Shaping an antibody to fit the putative regulatory protein J5585_09630

A lysine reached out from a loop of the target and met two glutamates on an antibody. That target was the putative regulatory protein J5585_09630 from Bacillota, and the binder was an antibody Fv. Every complex described here was modelled, and every outcome was a prediction drawn from those models rather than a measurement.

The target sequence was: MKFIGIGYGSMVSGDRIIAVCSPESAPVKRMVSDAKDSGRLIDVTCGKKTKAVIVTDSDHIILSALSAESLSEKLDAAEE

The starting antibody was: VH: QVQLQQWGAGLLKPSETLSLTCAVYGGSFSDDYYSWIRQPPGKGLEWIGEIDSSGSTNYNPSLKSRVTISVDTSKNQFSLKLSSVTAADTAVYYCAREAELYEAIAMANWGQGTLVTVSS VL: DVVMTQSPLSLPVTPGEPASISCRSSQSLSKGILGYYLDWYLQKPGQSPQLLIYLISKRFSGVPDRFSGSGSGTDFTLKISRVEAEDVGVYYCMQLDYSSYTFGQGTKVEIK

Modelled complex:
Amino acid sequence: MKFIGIGYGSMVSGDRIIAVCSPESAPVKRMVSDAKDSGRLIDVTCGKKTKAVIVTDSDHIILSALSAESLSEKLDAAEE
Amino acid sequence: QVQLQQWGAGLLKPSETLSLTCAVYGGSFSDDYYSWIRQPPGKGLEWIGEIDSSGSTNYNPSLKSRVTISVDTSKNQFSLKLSSVTAADTAVYYCAREAELYEAIAMANWGQGTLVTVSS
Amino acid sequence: DVVMTQSPLSLPVTPGEPASISCRSSQSLSKGILGYYLDWYLQKPGQSPQLLIYLISKRFSGVPDRFSGSGSGTDFTLKISRVEAEDVGVYYCMQLDYSSYTFGQGTKVEIK
Repeated sequence: MKFIGIGYGSMVSGDRIIAVCSPESAPVKRMVSDAKDSGRLIDVTCGKKTKAVIVTDSDHIILSALSAESLSEKLDAAEE
Repeated sequence: QVQLQQWGAGLLKPSETLSLTCAVYGGSFSDDYYSWIRQPPGKGLEWIGEIDSSGSTNYNPSLKSRVTISVDTSKNQFSLKLSSVTAADTAVYYCAREAELYEAIAMANWGQGTLVTVSS
Repeated sequence: DVVMTQSPLSLPVTPGEPASISCRSSQSLSKGILGYYLDWYLQKPGQSPQLLIYLISKRFSGVPDRFSGSGSGTDFTLKISRVEAEDVGVYYCMQLDYSSYTFGQGTKVEIK
């Protein structure tokens, strides 16, 4: 099991990530809103704009200030 | 290489509004934050505030009532207005680009600085 | 408000010797599972500040490996293993807290 950095010193288990999404689409925004209302939202942006939405296998939604591309590269590196 | 160039009036009278502009060259404007920082002569650095390309701002609470930061994405520029200036606002003013680095956003590029003097 | 306190405020050095700069916050910067961070900037004489270290210990591109950062909680340190003449200037720490940046007051490094 390998952890990846998701911004500002926070980390997530790479094995627990289902998807890394752009924050801009309406379905993703609804998913974020639903997670917030149900206490499943984890905000690690430190007040910066959300650039990626991370979906975990526990249905927790994590907001990151790092781009989806940057996070995807970290996940690829962690596989090795 | 991203470069920042800044300009604006350097001499003001008390109660006037400070107005500075910073232009961003050699990079994408749409994915970063842009900050203003000031440094009174012989003193340290003070963060004023920031803006992203959508116009969303965060301001230093101690200055918030007097500060407006705006963006013009068609020109790759952002600007600072500081109202009701006094001699205490005399400083070198810097613009900076906050870029995504490995695992954090940091002020990677700085403008050349503009001395603004407020007469007594 | 978080206050960042640097020591020493003035640091005369001989070229080739090590230097160490302390930065202390009035509140813990540790955040459990939630993030925050600390940067170091150098302002050389007559120049704009430049980024040296971000996220406590990561060197920015082009920064020599004689610069290193460390720390946790309230106490952070910038070290220069061997000071060179080009390293003179004022060093600032900076933290991000709830979308607000706060600088330390600066440490002036100069050749004695």

Numbering runs sequentially along each chain. Antibody residues are labelled heavy or light, and the others belong to the target. The lysine was Lys48, paired with heavy Glu50 and heavy Glu98, while on another loop Tyr8 lay against both antibody chains. Each round made substitutions in the parent, the best design so far, and was judged against it.

Round one combined heavy Y33E, E100M and E103V with light Y37W. Heavy Tyr33 had touched Lys48 and Lys49, heavy Glu100 had hydrogen-bonded to Ser67 and Ser70, heavy Glu103 had paired with Lys74, and light Tyr37 had rested on Tyr8. By the model, the variant was far less likely to bind. No reliable pose emerged, and no single substitution could be blamed.

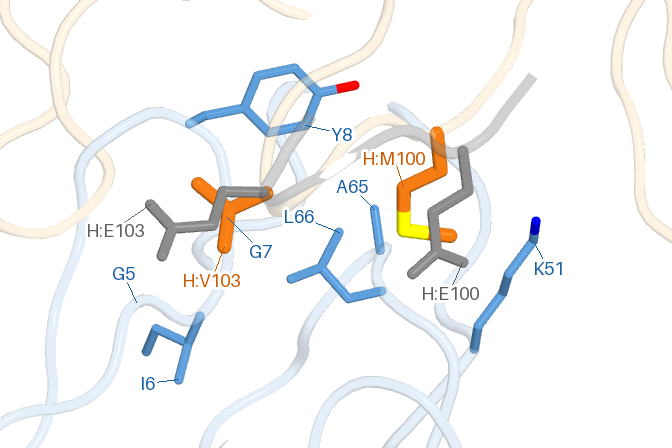
Heavy E100M and E103V are overlaid on the parent's pose near target Tyr8, Lys51 and Leu66, with old side chains gray, new ones orange and target residues blue. Only one of the repeated predictions is pictured each time, with dashes for its possible hydrogen bonds; the description keeps to bonds found in a majority of the models.

Round two tried heavy D31W and E100Y. The aspartate's backbone had bonded to Lys51, and the glutamate had lain against Leu66 while bonding to Ser67 and Ser70. The pair was predicted to be strongly deleterious. The antibody could not be placed with confidence; perhaps bulky rings suited this polar patch poorly.

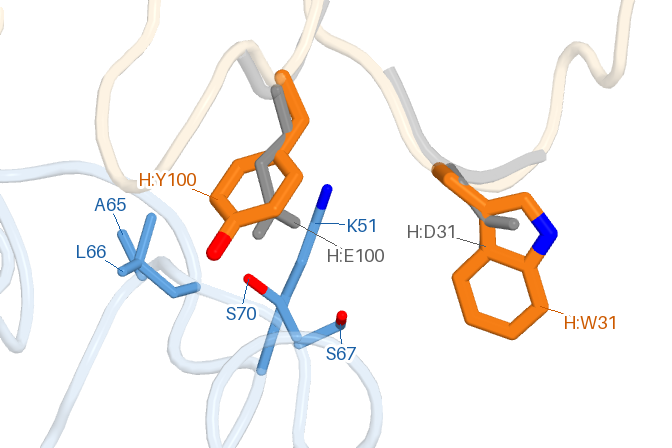
Heavy E100Y and D31W are overlaid on the parent's pose near target Lys51, Leu66, Ser67 and Ser70.

Round three made heavy Y33L and E103D. The tyrosine had contacted Lys48 and Lys49, and the glutamate Gly5, Tyr8 and Lys74. This design was expected to be a stronger binder and became the parent. The leucine only grazed its lysines, while the aspartate kept the Lys74 salt bridge and Tyr8 backbone bond and added a bond to Gly7. The shorter acid may have fitted better, though neither substitution was tested alone.

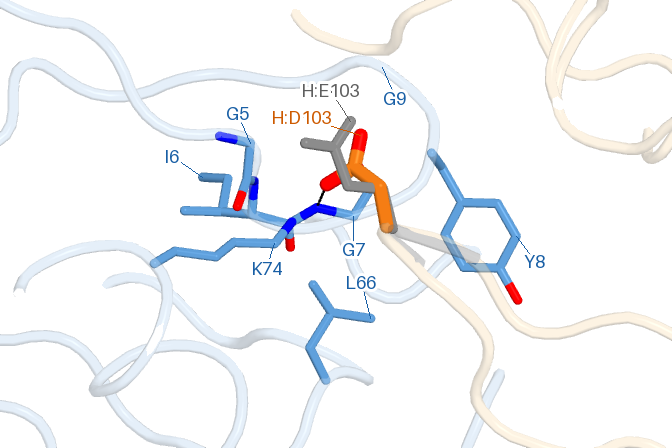
Heavy E103D is shown with target Gly7, Tyr8 and Lys74.

Round four paired heavy D103V with light Y101L, replacing that aspartate and a tyrosine hydrogen-bonded to Lys48. A much weaker binder was expected. There was no dependable pose, plausibly because neither hydrocarbon side chain could offer a lysine a polar partner.

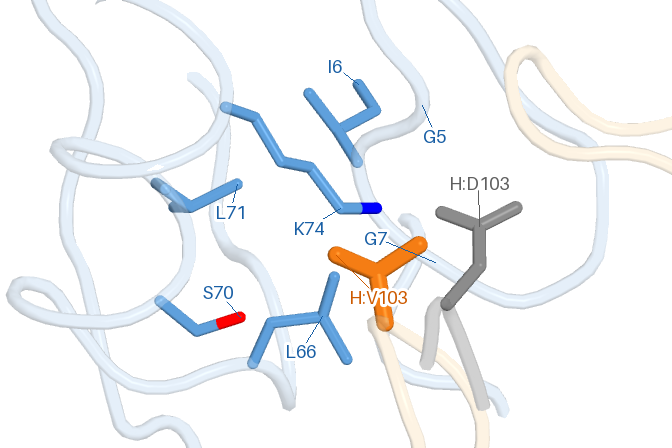
Heavy D103V is overlaid on the parent's pose near target Gly7, Leu66 and Lys74.

Round five brought heavy S56N and light G32V, I33Q and S99H. The first two positions had made no lasting contact; light Ile33 had leaned on Ile42 and Val44, and light Ser99 had brushed Cys46 and Gly47. The set was predicted to be beneficial and was carried forward. Light Gln33 now met Cys46 and light His99 lay against Gly47, suggesting a closer fit around the loop leading to Lys48.

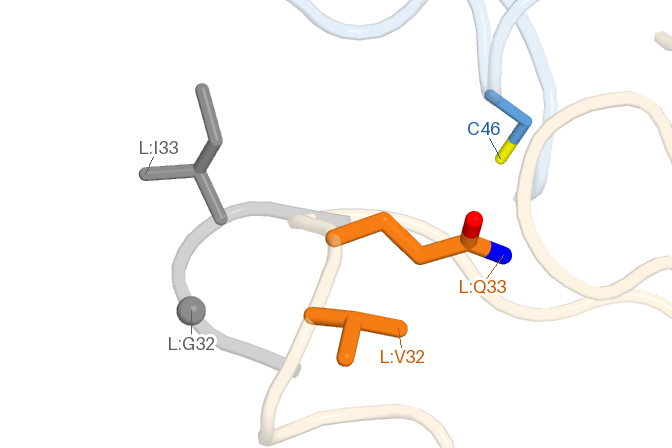
Light I33Q and G32V are shown with target Cys46, with the old binder overlaid on the new pose.

Round six tried heavy D31S and L101V with light G35Y and Y101F. The first three residues had made only glancing contacts, whereas light Tyr101 had bonded to Lys48. Binding was far less likely, by the model. Heavy Ser31 bonded to Lys51 through its backbone and light Tyr35 reached Cys46, but the phenylalanine hardly met Lys48, and heavy Asp103 lost its salt bridge. The missing hydroxyl may have contributed.

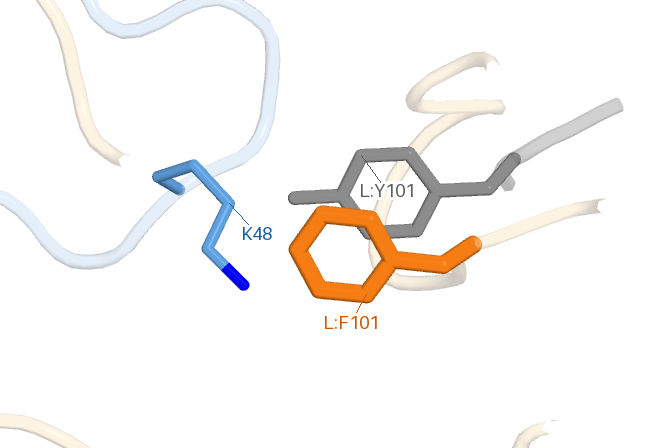
Light Y101F is shown beside target Lys48.

Round seven made heavy Y102T and light Y36N. The heavy tyrosine had rested on Lys74, and the light one had skimmed Tyr8 and Cys46. The change was predicted to be roughly neutral, and the parent stayed. Neither replacement held a contact, so both rings seemed dispensable in this parent.

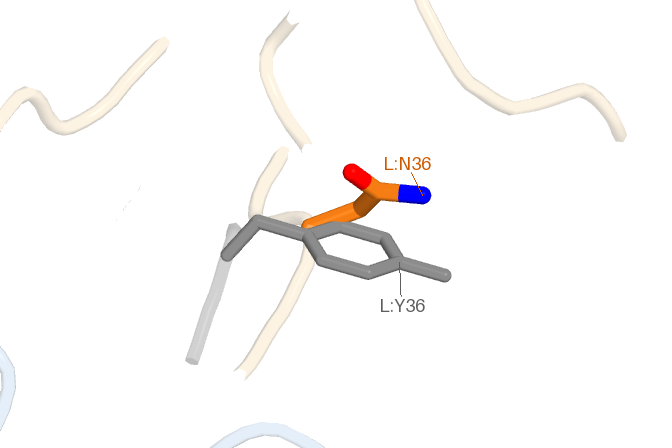
Light Y36N is shown with no target residue close enough to draw.

Round eight combined heavy I105F with light Q33M, H99W and Y101D. Heavy Ile105 had touched Tyr8 and Lys48, and the light residues had met Cys46, Gly47 and Lys48, respectively. The combination was predicted to be highly deleterious. Without a trustworthy pose, crowding by the larger rings remained only a guess.

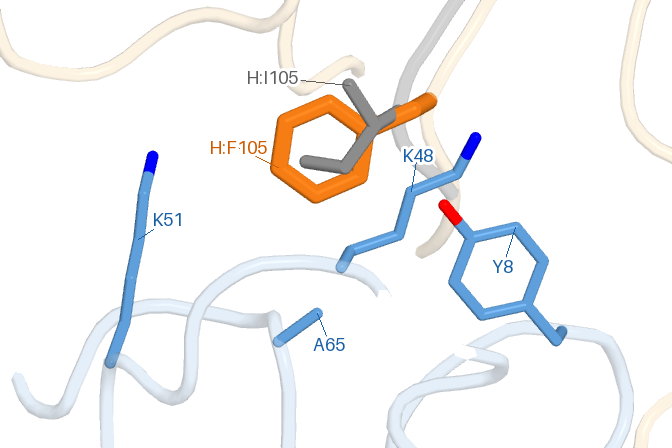
Heavy I105F is shown with target Tyr8, Lys48, Lys51 and Ala65.

Round nine introduced heavy E50Y and D103L, replacing acids paired with Lys48 and Lys74. The variant was expected to be a far weaker binder. It found no convincing pose, probably reflecting the removal of charge partners for both lysines.

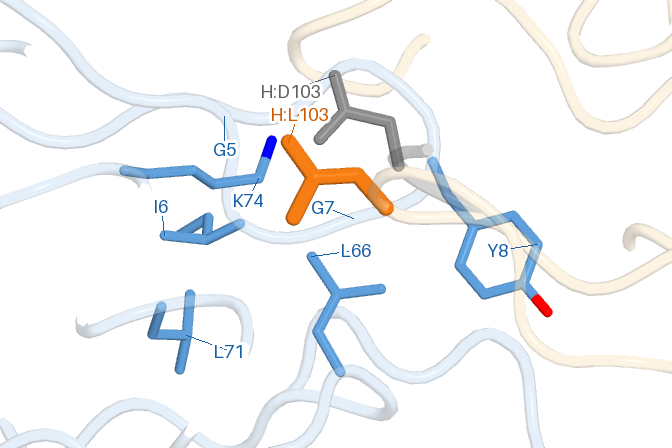
Heavy D103L is overlaid on the parent's pose near target Gly5, Tyr8 and Lys74.

Round ten tried heavy D103P and light H99G. The aspartate had contacted Gly5, Tyr8 and Lys74, and the histidine Gly47. The model rated binding much less likely and left the pose uncertain. Proline lacks both a charge and a backbone amide hydrogen, and either absence could have mattered.

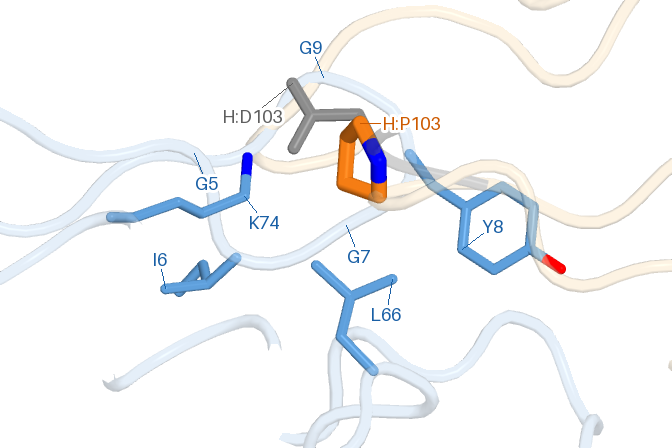
Heavy D103P is overlaid on the parent's pose near target Gly5, Tyr8 and Lys74.

Round eleven made heavy L101K and light Y101E. The leucine had grazed Leu66, and the tyrosine had lain along Lys48 and bonded to it. A far weaker binder was expected. The new lysine made no stable contact, although the glutamate formed a salt bridge with Lys48. With acids already around Lys48, another may have been a poor exchange for the ring.

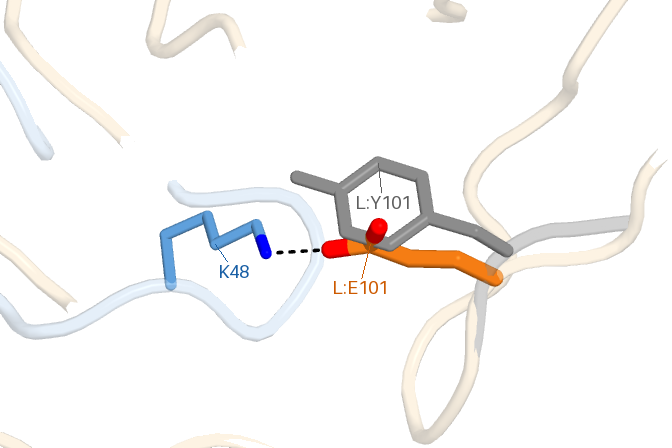
Light Y101E is shown beside target Lys48.

Round twelve paired heavy S54V with light L96Q. The serine had brushed Lys49, and the leucine had nestled among Tyr8, Cys46 and Lys48. These substitutions were predicted to be severely deleterious. The valine held no contact, the glutamine only skimmed Tyr8 and Lys48, and heavy Glu50 lost its salt bridge. That recess probably preferred a nonpolar side chain.

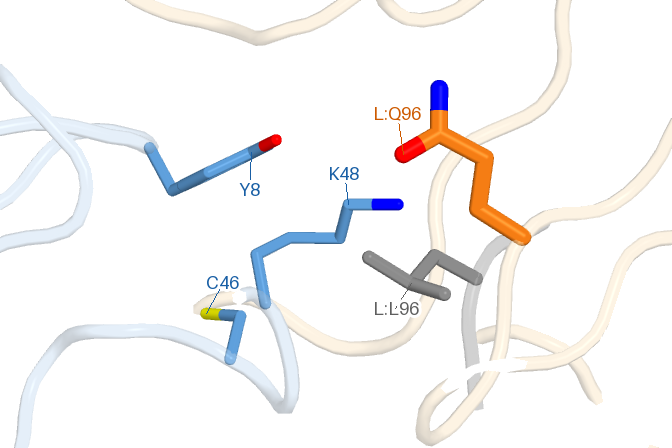
Light L96Q is shown with target Tyr8, Cys46 and Lys48.

Round thirteen brought heavy E100S and Y102D. The glutamate had engaged Lys51, Leu66, Ser67 and Ser70, and the tyrosine Lys74. By the model, this design was far less likely to bind, and its pose was unresolved. Since heavy Tyr102 had been replaced before without evident cost, suspicion fell on losing the glutamate, though the new aspartate could also have hurt.

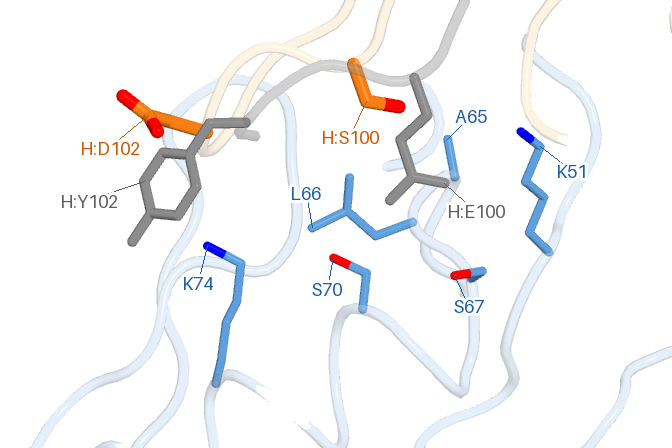
Heavy E100S and Y102D are shown with target Lys51, Leu66, Ser67, Ser70 and Lys74.

Round fourteen tried heavy E98D and I105D. The glutamate had paired with Lys48, and the isoleucine had pressed against Tyr8 and Lys48. The result was expected to be a much weaker binder. Heavy Asp98 kept the salt bridge and heavy Asp105 gained one with Lys51, but packing against Tyr8 diminished. Added charge apparently could not replace nonpolar cover for that ring.

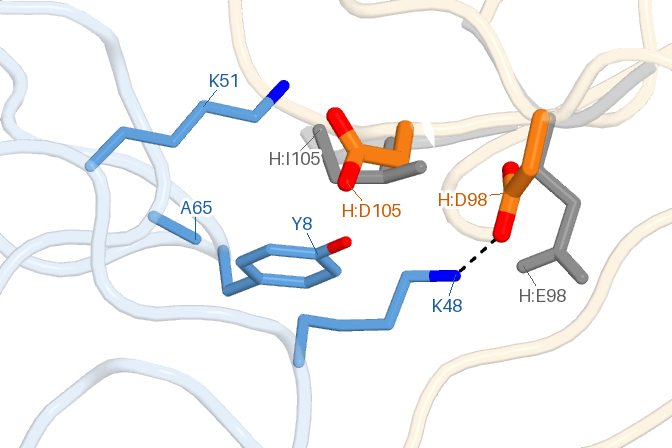
Heavy I105D and E98D are shown with target Tyr8, Lys48 and Lys51.

Round fifteen made heavy S53H and light Y37L. The serine had had no regular partner, and the tyrosine had rested on Tyr8. This design was more likely to bind, by the model, and became the parent. Heavy His53 hydrogen-bonded to Lys49, light Leu37 still met Tyr8, and light Tyr36 settled against Tyr8 and Gly9. The new bond, the repacking or both may have helped.

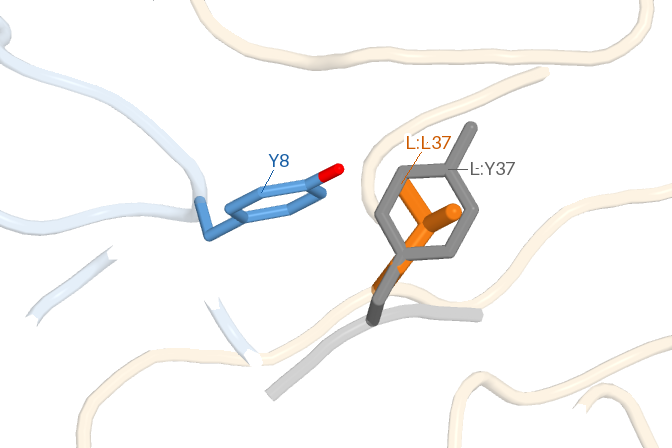
Light Y37L is shown beside target Tyr8.

Round sixteen combined heavy D103P with light Y98E. The aspartate had held Tyr8 and Lys74, and the tyrosine had covered Cys46 and Gly47. The pair was predicted to be strongly deleterious. As with the earlier proline, no reliable pose appeared, consistent with a need for the acid.

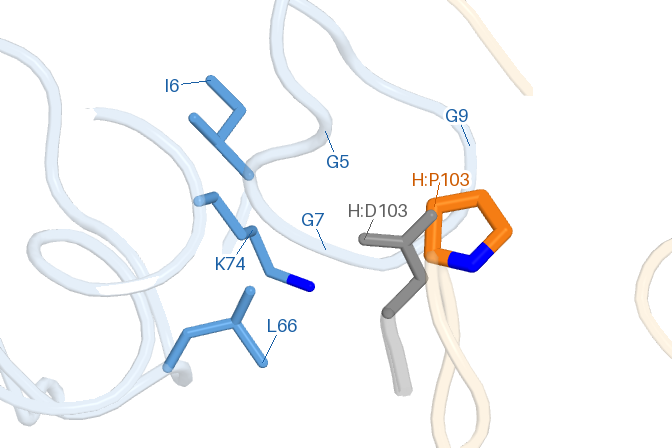
Heavy D103P is overlaid on the parent's pose near target Gly7, Gly9 and Lys74.

Round seventeen paired the reversion heavy L33Y with light Y98E. The leucine had touched Lys48, and the light tyrosine Cys46 and Gly47. A far weaker binder was expected. Heavy Tyr33 reached Lys48 and Lys49, but light Glu98 scarcely met the loop, and light Tyr36 and light Leu96 lost their packing on Tyr8. Losing the ring of light Tyr98 was a plausible cause, though the reversion could have shared the blame.

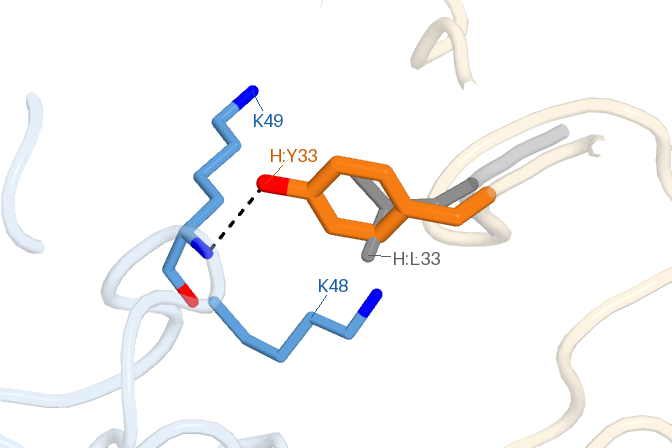
Heavy L33Y is shown with target Lys48 and Lys49.

The best design was therefore the one from round fifteen, carrying heavy Y33L, S53H, S56N and E103D and light G32V, I33Q, Y37L and S99H. By the model it was far more likely to bind than the start, with moderate confidence in its interface.

Its sequence was: VH: QVQLQQWGAGLLKPSETLSLTCAVYGGSFSDDLYSWIRQPPGKGLEWIGEIDHSGNTNYNPSLKSRVTISVDTSKNQFSLKLSSVTAADTAVYYCAREAELYDAIAMANWGQGTLVTVSS VL: DVVMTQSPLSLPVTPGEPASISCRSSQSLSKVQLGYLLDWYLQKPGQSPQLLIYLISKRFSGVPDRFSGSGSGTDFTLKISRVEAEDVGVYYCMQLDYHSYTFGQGTKVEIK

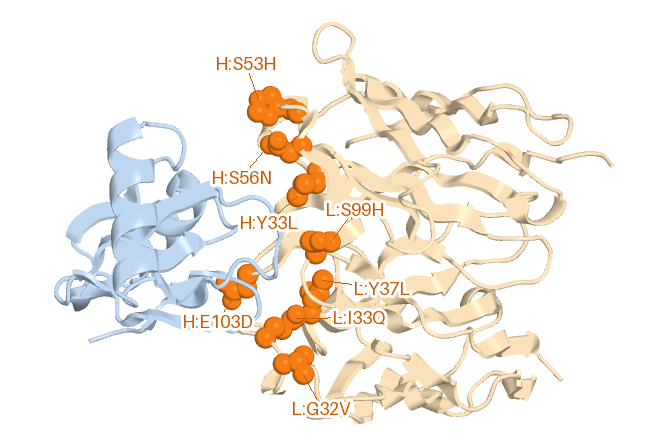
The whole final complex is shown with the target pale blue, the binder pale orange and side chains that differ from the start as orange spheres.

So what did this target want? The predictions favored acids facing its lysines: heavy Glu50 and heavy Glu98 at Lys48, heavy Glu100 at Lys51 and the nearby serines, and heavy Asp103 at Lys74. They favored nonpolar packing around Tyr8, notably from heavy Ile105 and light Leu96, with leucine sufficient at light position 37. Along the loop from Cys46 to Lys48, they favored the rings of light Tyr98, light His99 and light Tyr101, the last with its hydroxyl. Substitutions always came in groups, so these preferences remained inferences, but the designs to avoid were those that removed the acids, put polar side chains at heavy 105 or light 96, or gave up the tyrosines lining that loop, even for a new salt bridge.